An antibody that covers a mixed patch of protein surface has two chemical jobs: it must shield nonpolar side chains from water, and it must give any charged or polar group it buries a partner in exchange for the water lost. The site on this target, a SirA family protein from Pasteurellaceae, was such a patch, formed by a loop and neighbouring helices. All structures and binding effects described here were computed, and none was measured.

Target sequence: MDYQLNLTKYLCPLPIVMTKRAMMELAVGDSLTLDMNHSTSMRDIRQLCEQLNYSLTLLENSDKHFKLRIQK

Starting antibody Fv: VH: QVQLVQSGAEVKKPGASVKVSCKASGYTSTQIFINWVRQAPRQGLEWMGMISLNDRFTHYAQKFKDRVTMTRDTSTSTVYMELSSLRSEDTAVYYCARLNVVNLGYIYIDYWGQGTLVTVSS VL: DIVMTQTPLSLSVTPGQPASISCRSSESLRFNEDSTALYWYLHKPGQPPQLLIYLVSNRFSGVPDRFSGSGSGTDFTLKISRVEAEDVGVYYCMQSVQEPWTFGGGTKVEIK

Structure prediction before any mutation:
């Protein structure tokens, strides 16, 4: 299943904490699609994914937001 | 009950490095972020960055990113801030401070360490 | 960087009288419909800084009700309804909407 989480209303470090908690609730094979504002660096999410052995894909990158997918 | 205890004052020469420690205790949260903030004589407060005690998350202010390294020792609940290539303008009191991350989006820096004076002089 | 400008730079206040400190930011500090990332700290002599007000108007635990915060957008105010000797120190506003997080230059409060 692909799940959606819109984090554009939250400031660093909240999106990292919320992403970590959301991924812990998912089953293997699930994915999480995130929307984030630029207060949170994509590097932070990449570091989280590397630590937890998740795959990370950049879907969109605009002046105002990122869209990412994390595969469990 | 939360306490942040920092290492003692240091005197350094230009070009050297300094490593300041901050030991956290009295917390029950599984997610702890420690910020580093400094104050030079007759100056305001300046944010340097933050580190997660629980993860390898680090975030450095652009001004310091080439000279600062923040590390952690989870076994002792201690974070470290190392500032390299010291100059006289790095003379300051260096504070560690906890970022509290609460449900419903509340974030704030609530508890500060006692401060560590670093003096850079030739 | 977001510049935080405080006025006045210092206040000399008779005990029991009110005090008002202004903070202006170079950009809006609103980060969502309901929330603005503006904070007030007090740095008393010989102590580390302490949190007074978070998110514009919320008093931190243990902060007396004589302290109040208000404002929106780019203009903010800290008020002390009746200044006491223990309120002496330097007051700072701070924003966390954008990195680097920045502080105002400070307002020193003294008792006459």
């Amino acid at each position: 299943m692909d799940y959606q989480l819109n984090l554009t209303k939250y400031l660093c470090p909240l999106p990292i904490v919320m992403t970590k908690r959301a991924m812990m609730e998912l089953a293997v094979g699930d994915s999480l699609t995130l929307d984030m504002n630029h207060s949170t660096s994509m590097r932070d999410i990449r570091q989280l994914c590397e630590q937890l052995n998740y795959s990370l894909t950049l879907l969109e990158n605009s002046d105002k937001h990122f869209k990412l997918r994390i595969q469990k | 009950q939360v306490q942040l205890v920092q290492s003692g004052a240091e005197v350094k020469k230009p070009g050297a490095s300094v490593k300041v420690s901050c030991k956290a205790s009295g917390y029950t949260s599984t997610q702890i972020f420690i910020n580093w903030v400094r104050q030079a004589p007759r100056q305001g407060l300046e944010w340097m960055g933050m580190i997660s005690l629980n993860d390898r998350f680090t975030h450095y202010a652009q001004k310091f990113k080439d000279r600062v390294t923040m590390t952690r020792d989870t076994s002792t609940s201690t974070v470290y801030m190392e500032l390299s290539s010291l100059r006289s303008e790095d003379t300051a009191v260096y504070y560690c401070a906890r970022l509290n991350v609460v449900n419903l989006g509340y974030i704030y820096i609530d508890y500060w360490g006692q401060g560590t004076l670093v003096t850079v002089s030739s | 960087d977001i510049v935080m400008t405080q006025t006045p730079l210092s206040l000399s206040v008779t005990p029991g009288q009110p005090a008002s400190i202004s903070c202006r930011s170079s950009e809006s500090l609103r980060f969502n419909e309901d929330s603005t990332a503006l904070y007030w700290y007090l740095h008393k002599p010989g102590q580390p800084p302490q949190l007074l007000i978070y998110l514009v108007s919320n008093r931190f635990s243990g902060v007396p009700d004589r302290f109040s915060g208000s404002g929106s957008g780019t203009d903010f105010t800290l008020k002390i309804s009746r200044v006491e000797a223990e309120d002496v120190g330097v007051y700072y506003c701070m924003q966390s909407v954008q990195e680097p997080w920045t502080f105002g230059g400070g307002t020193k409060v003294e008792i006459k």

Numbering is sequential along each chain. Antibody residues carry the label VH or VL, and unlabelled residues belong to the target. Each round tested a substitution against the working design, the best variant up to that point. At the outset this was the starting Fv, which could not be placed reliably on the target.

Round 1 tested VL A37V in CDR-L1, and predicted affinity was essentially unchanged. The valine lay against L11 in the target's loop, whereas the alanine had no dependable placement for comparison. Valine and leucine are compatible nonpolar partners, but their contact brought no evident benefit, and the substitution was not kept.

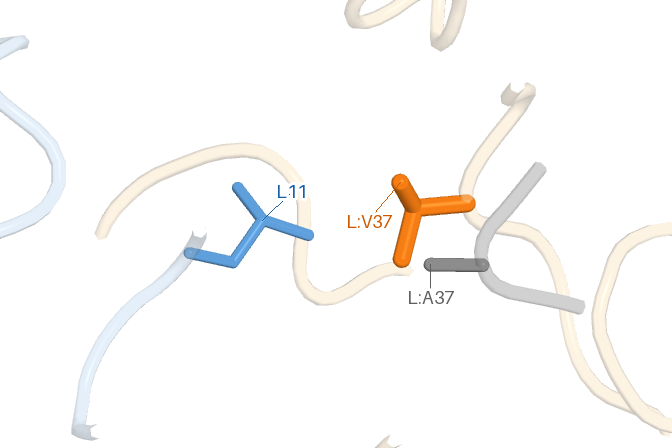
VL A37V beside target L11, with the old side chain in gray, the new one in orange and target residues in blue. In every panel, a dashed line is a polar contact in that particular model; only those that persist from model to model count as bonds in the text.

Round 2 tried VL A37I at the same position, leaving predicted affinity about level with the start. Isoleucine offered more hydrocarbon than valine, but the binding geometry was uncertain and no contact could be assigned. Extra nonpolar bulk here did not appear to be what the starting design lacked, so alanine stayed.

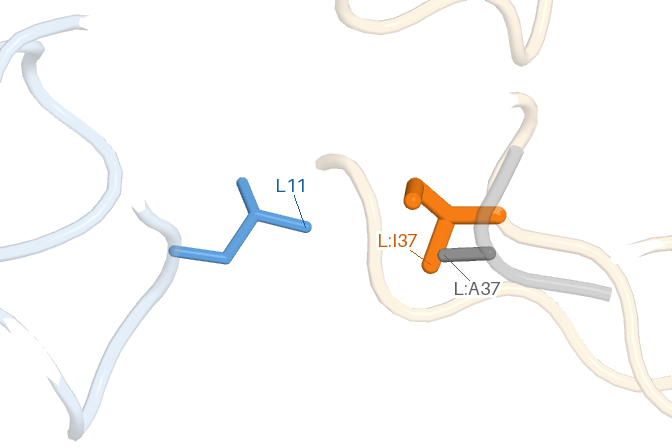
VL A37I, shown with target L11.

In round 3, VL F31R, also in CDR-L1, made little difference to predicted affinity. An aromatic ring gave way to a long, positively charged side chain. Neither version had a trustworthy pose, so contacts could not explain why so large a chemical change was tolerated. The working design remained the starting one.

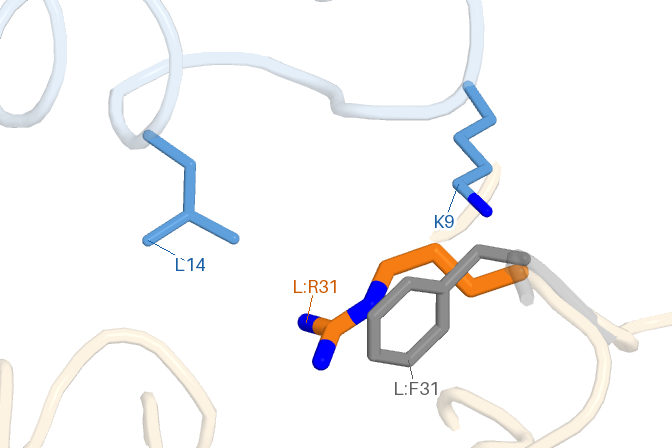
VL F31R with target K9 and L14, the old binder laid onto the new pose.

Round 4 made VL F31I, and predicted affinity was lower. Again the complex was too uncertain to read. Isoleucine preserved the nonpolar character yet fared worse than arginine, suggesting that shape or reach mattered more here than hydrophobicity alone. Phenylalanine was retained.

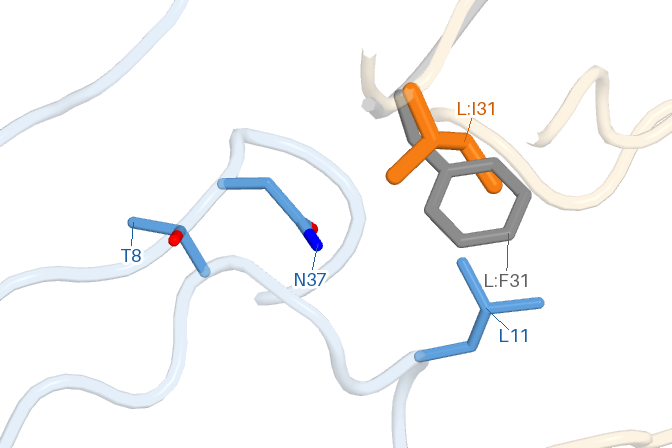
VL F31I with target T8, L11 and N37, the old binder superimposed on the new pose.

Round 5 introduced VH Q31D in CDR-H1, and predicted affinity was far higher. With glutamine there had been no reliable pose; with aspartate, the side chain rested against V17 and formed salt bridges with K20 and R21. These basic residues were neighbours on a target helix, where a carboxylate could engage both with a charge attraction that a neutral amide lacks. That pairing plausibly anchored the antibody, and VH Q31D became part of the working design.

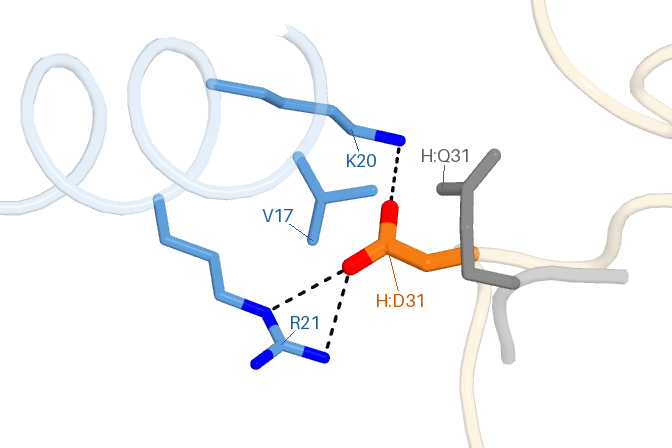
VH Q31D with target V17, K20 and R21.

Round 6 tested VL F31V on this background and gave much lower predicted affinity. In the working design the phenylalanine lay against L11, while the valine variant had no well-defined placement. Valine, like isoleucine, branches close to the backbone and reaches less far than phenylalanine or arginine, which may be why both branched residues did poorly. The ring stayed.

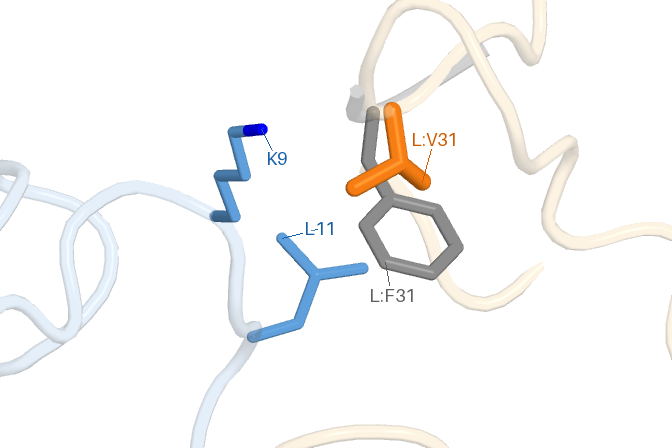
VL F31V with target K9 and L11, the variant laid onto the earlier design's pose.

With VH F57Y in CDR-H2, round 7 returned a far lower predicted affinity. The phenylalanine had nestled among C12, P13, I16 and D44. Tyrosine still touched I16 and D44 and added a hydrogen bond to D44, but it lost C12 and P13, and the backbone hydrogen bond from VH R56 to Q51 also disappeared. Accommodating the hydroxyl probably drew the ring out of its nonpolar seat, at a cost the new bond could not repay. The substitution was dropped.

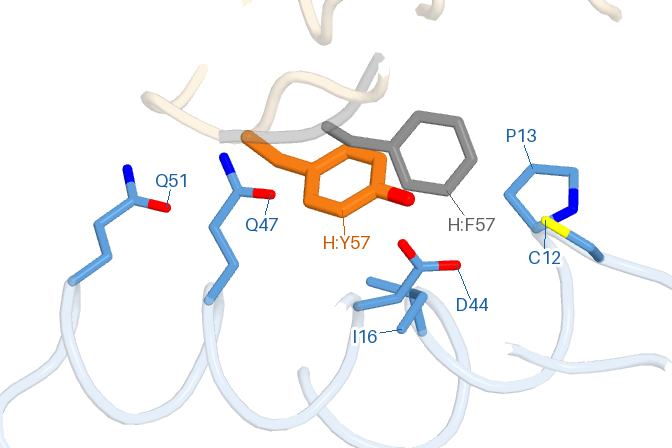
VH F57Y among target C12, P13, I16, D44, Q47 and Q51.

Round 8 placed VH F33P in CDR-H1, and predicted affinity fell sharply. The phenylalanine had covered P13 and V17, spanning the junction of the target's loop and helix. With proline, the antibody could no longer be positioned with confidence. Both the loss of the broad aromatic surface and proline's constraint on the backbone could have contributed, and the working design was left as it was.

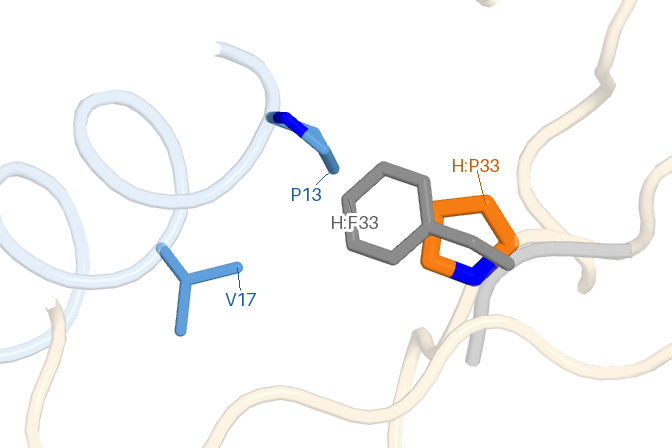
VH F33P with target P13 and V17, the variant superimposed on the earlier design's pose.

In round 9, VL V97W in CDR-L3 lowered predicted affinity. Valine had only grazed L11, whereas tryptophan pressed against L11, N37 and S39, and VL A37 also met L11. Elsewhere, however, VH D31 lost its salt bridge with K20, and VH T58 lost its backbone hydrogen bond to R43. The bulky indole seemed to gain local packing by shifting the antibody away from useful polar partners. Valine was kept.

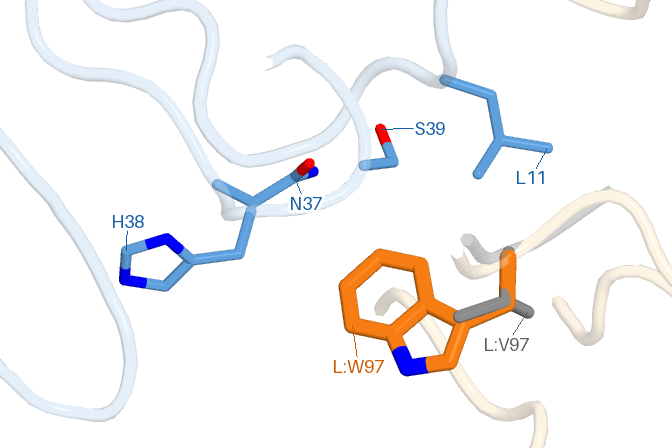
VL V97W with target L11, N37, H38 and S39, the old binder laid onto the new pose.

Round 10 examined VH L99D in CDR-H3, for which predicted affinity was much lower. Leucine had sat against P13, and the aspartate variant lacked a dependable pose. A proline ring offers a carboxylate neither a countercharge nor a conventional hydrogen-bond donor, so the change likely traded a good nonpolar contact for a poorly solvated charge. It was not carried forward.

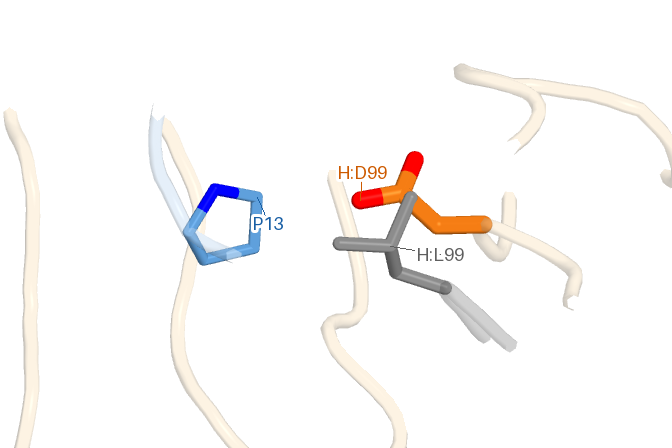
VH L99D beside target P13.

Round 11 brought VL E33M into CDR-L1, and predicted affinity dropped steeply. The glutamate had made no persistent contact with the target, yet the methionine variant could not be placed reliably. Direct contacts did not explain this, although an effect on loop shape or overall charge was possible. Glutamate remained.

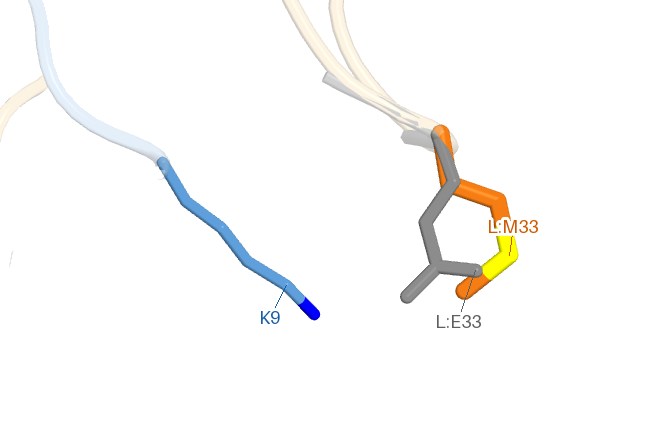
VL E33M with target K9, the variant laid onto the earlier design's pose.

After VH V101D in CDR-H3, the substitution of round 12, predicted affinity was about the same. Valine had brushed L14 and V17, while aspartate found no steady partner. Nearby, VH V102 gained packing against L14 and V17, and VH N103 formed a hydrogen bond to R21. The loop apparently compensated through neighbouring residues, but with no net advantage the working design kept its valine.

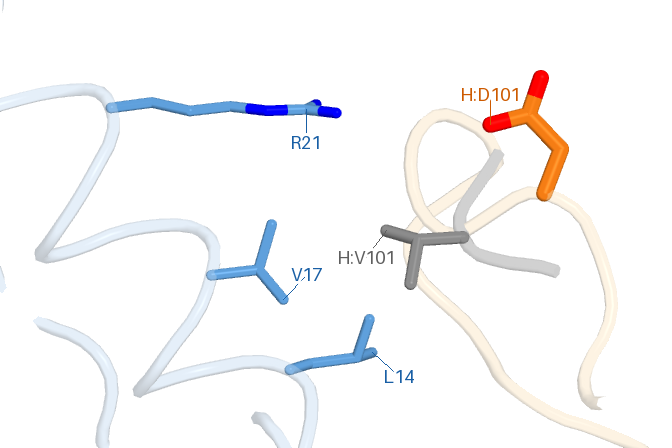
VH V101D with target L14, V17 and R21.

Round 13 tested VH G105L, further along CDR-H3, and predicted affinity was far lower. Glycine had been in marginal contact with L14. Leucine established no lasting contact of its own, while VH D31 came away from V17 and VH F57 from C12 and P13. Losses in the other VH loops suggested that glycine's small size or backbone freedom helped the whole antibody seat itself, and it was retained.

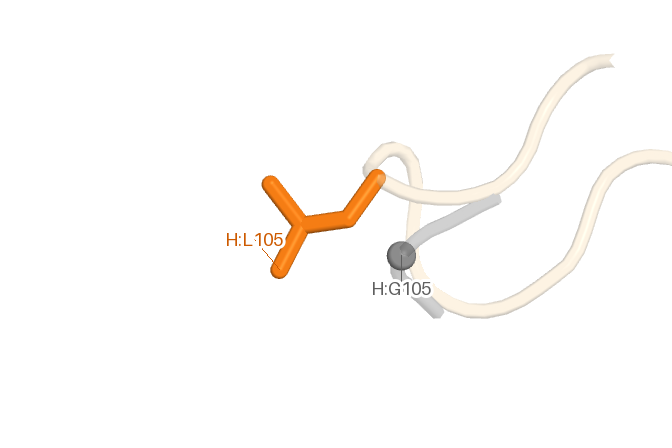
VH G105L, the old binder laid onto the new pose, with no target residue close enough to draw.

In round 14, VH D55G in CDR-H2 produced a large fall in predicted affinity. Aspartate had formed a salt bridge with K20, and glycine held no contact in its place. VH F57 gained L48 and VH V101 gained L14, but VH F57 left C12 and P13, and VH F33 left V17. Removing the side chain may have loosened the loop and displaced the aromatic packing, though this round could not separate charge from bulk or flexibility. The variant was set aside.

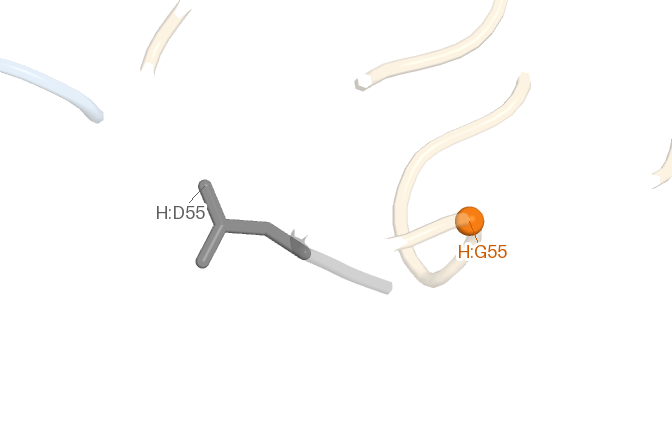
VH D55G, the old binder superimposed on the new pose, with no target residue within drawing range.

Round 15 made VH V102E in CDR-H3, and predicted affinity was higher. Valine had had no regular target partner, and glutamate only just reached R21. Packing also appeared between VH F33 and I16, VH D55 and K20, and VH V101 and L14. No salt bridge was evident for the glutamate, so the benefit may have come from longer-range attraction to the basic helix and closer seating elsewhere. The working design became VH Q31D+V102E.

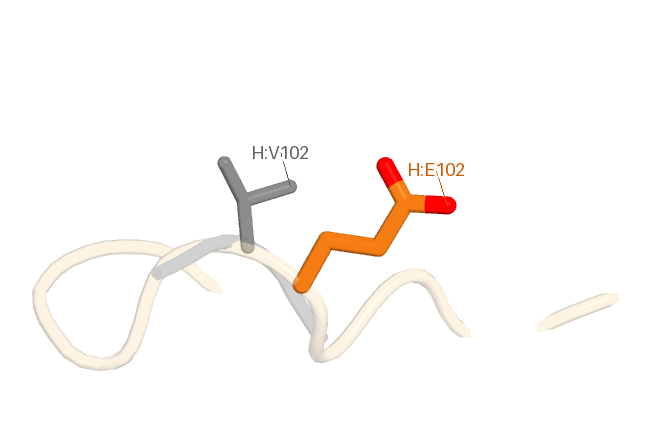
VH V102E, with no target residue near enough to be shown.

Round 16 changed the same position with VH E102R, giving much lower predicted affinity. The light contact with R21 vanished, as did the packing of VH F33 on I16 and VH D55 on K20. Repulsion from K20 and R21 was a reasonable explanation, consistent with glutamate outperforming both neutral valine and positive arginine. Glutamate stayed.

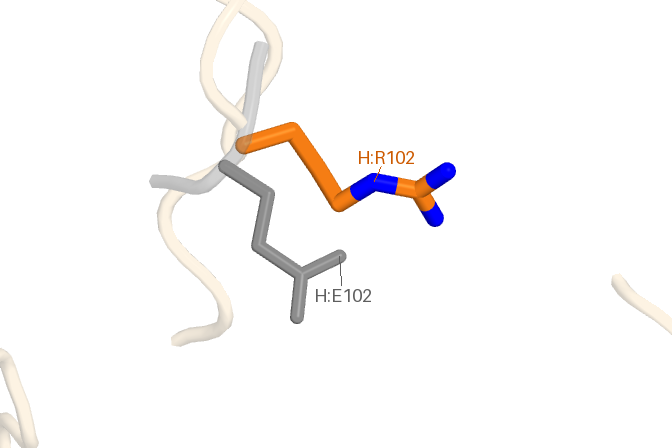
VH E102R, with no target residue close enough to appear.

In round 17, VH D31N left predicted affinity lower than that of the working design. Asparagine preserved the contact with V17 and hydrogen-bonded to K20, but the salt bridges with K20 and R21 were gone, and VH F33 lost I16. Because asparagine is nearly the size of aspartate, this result and the earlier one with glutamine pointed to negative charge as the valuable feature. Aspartate was kept.

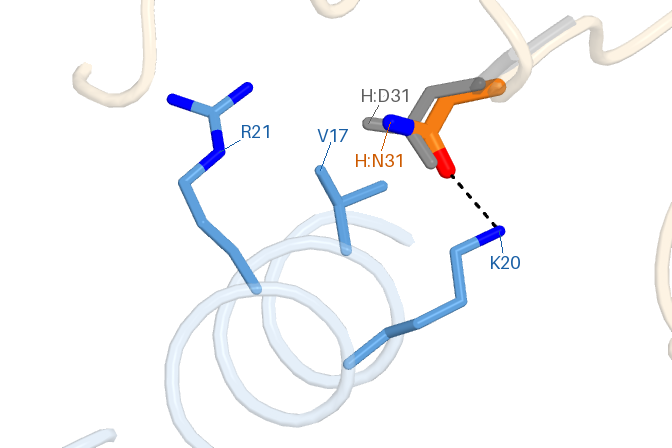
VH D31N with target V17, K20 and R21.

Round 18 tested VH D55L in CDR-H2, and predicted affinity rose. Aspartate had packed against K20, formed a salt bridge with it and hydrogen-bonded to Q51. Leucine kept only the packing, while VH N54 gained a backbone hydrogen bond to Q51 and VH I107 met P13. Taken with the glycine result, from a slightly different background, this suggested that the position needed a side chain more than a charge. Leucine could lie along the hydrocarbon stem of K20 while VH D31 paired with its charged tip. The substitution was adopted.

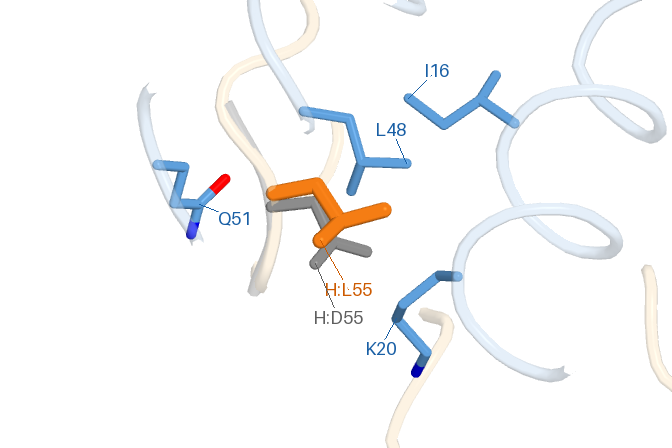
VH D55L with target I16, K20, L48 and Q51.

The best design overall was VH Q31D+D55L+V102E, with VL unchanged. Its predicted affinity was far higher than that of the start, and its interface was modelled with confidence.

Final sequence: VH: QVQLVQSGAEVKKPGASVKVSCKASGYTSTDIFINWVRQAPRQGLEWMGMISLNLRFTHYAQKFKDRVTMTRDTSTSTVYMELSSLRSEDTAVYYCARLNVENLGYIYIDYWGQGTLVTVSS VL: DIVMTQTPLSLSVTPGQPASISCRSSESLRFNEDSTALYWYLHKPGQPPQLLIYLVSNRFSGVPDRFSGSGSGTDFTLKISRVEAEDVGVYYCMQSVQEPWTFGGGTKVEIK

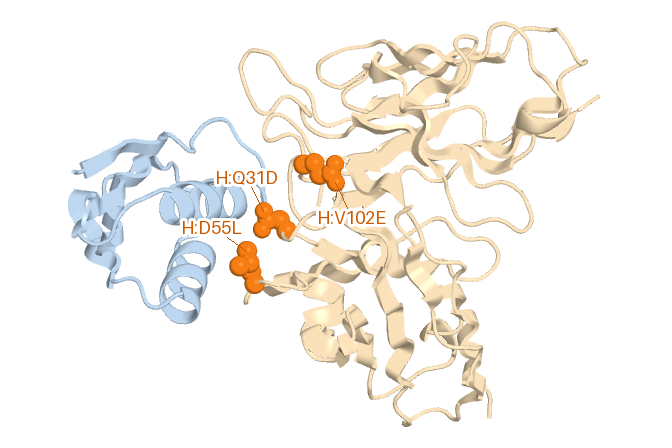
The whole final complex, with the target in pale blue, the binder in pale orange and the side chains that differ from the start as orange spheres.

The predictions favored a nonpolar centre over P13 and the adjoining helix. VH F33 covered P13 and V17, VH F57 lay against C12, P13, I16 and D44, and VH M50, VH L99 and VH I107 closed around P13. Alongside them, VH V101 and VH I107 met L14, VH L104 met M18, and VL F31 covered L11. Phenylalanine at VH 33 and VH 57 and leucine at VH 99 were each strongly preferred to the single alternative tried.

Toward K20 and R21, the predictions favored acidic side chains at VH 31 and VH 102, with a nonpolar one at VH 55. Hydrogen bonds completed the modelled interface: VH T30 to K20, the backbones of VH N54 and VH R56 to Q51, the backbone of VH T58 to R43, VH H59 to D44, and VL N32 to the backbone of K9. Those antibody positions were not varied, so their individual worth remained unknown.

The changes to avoid, by the same predictions, were a charge against P13 at VH 99, a hydroxyl on the VH 57 ring, proline at VH 33, a neutral amide at VH 31, a positive charge at VH 102, glycine at VH 55 and valine or isoleucine at VL 31. Added bulk at VH 105 or VL 97 and methionine at VL 33 were also costly, although the original residues made little or no contact with the target. A new local contact did not raise predicted affinity when it came at the expense of the packing around P13 or the pairing of VH D31 with K20.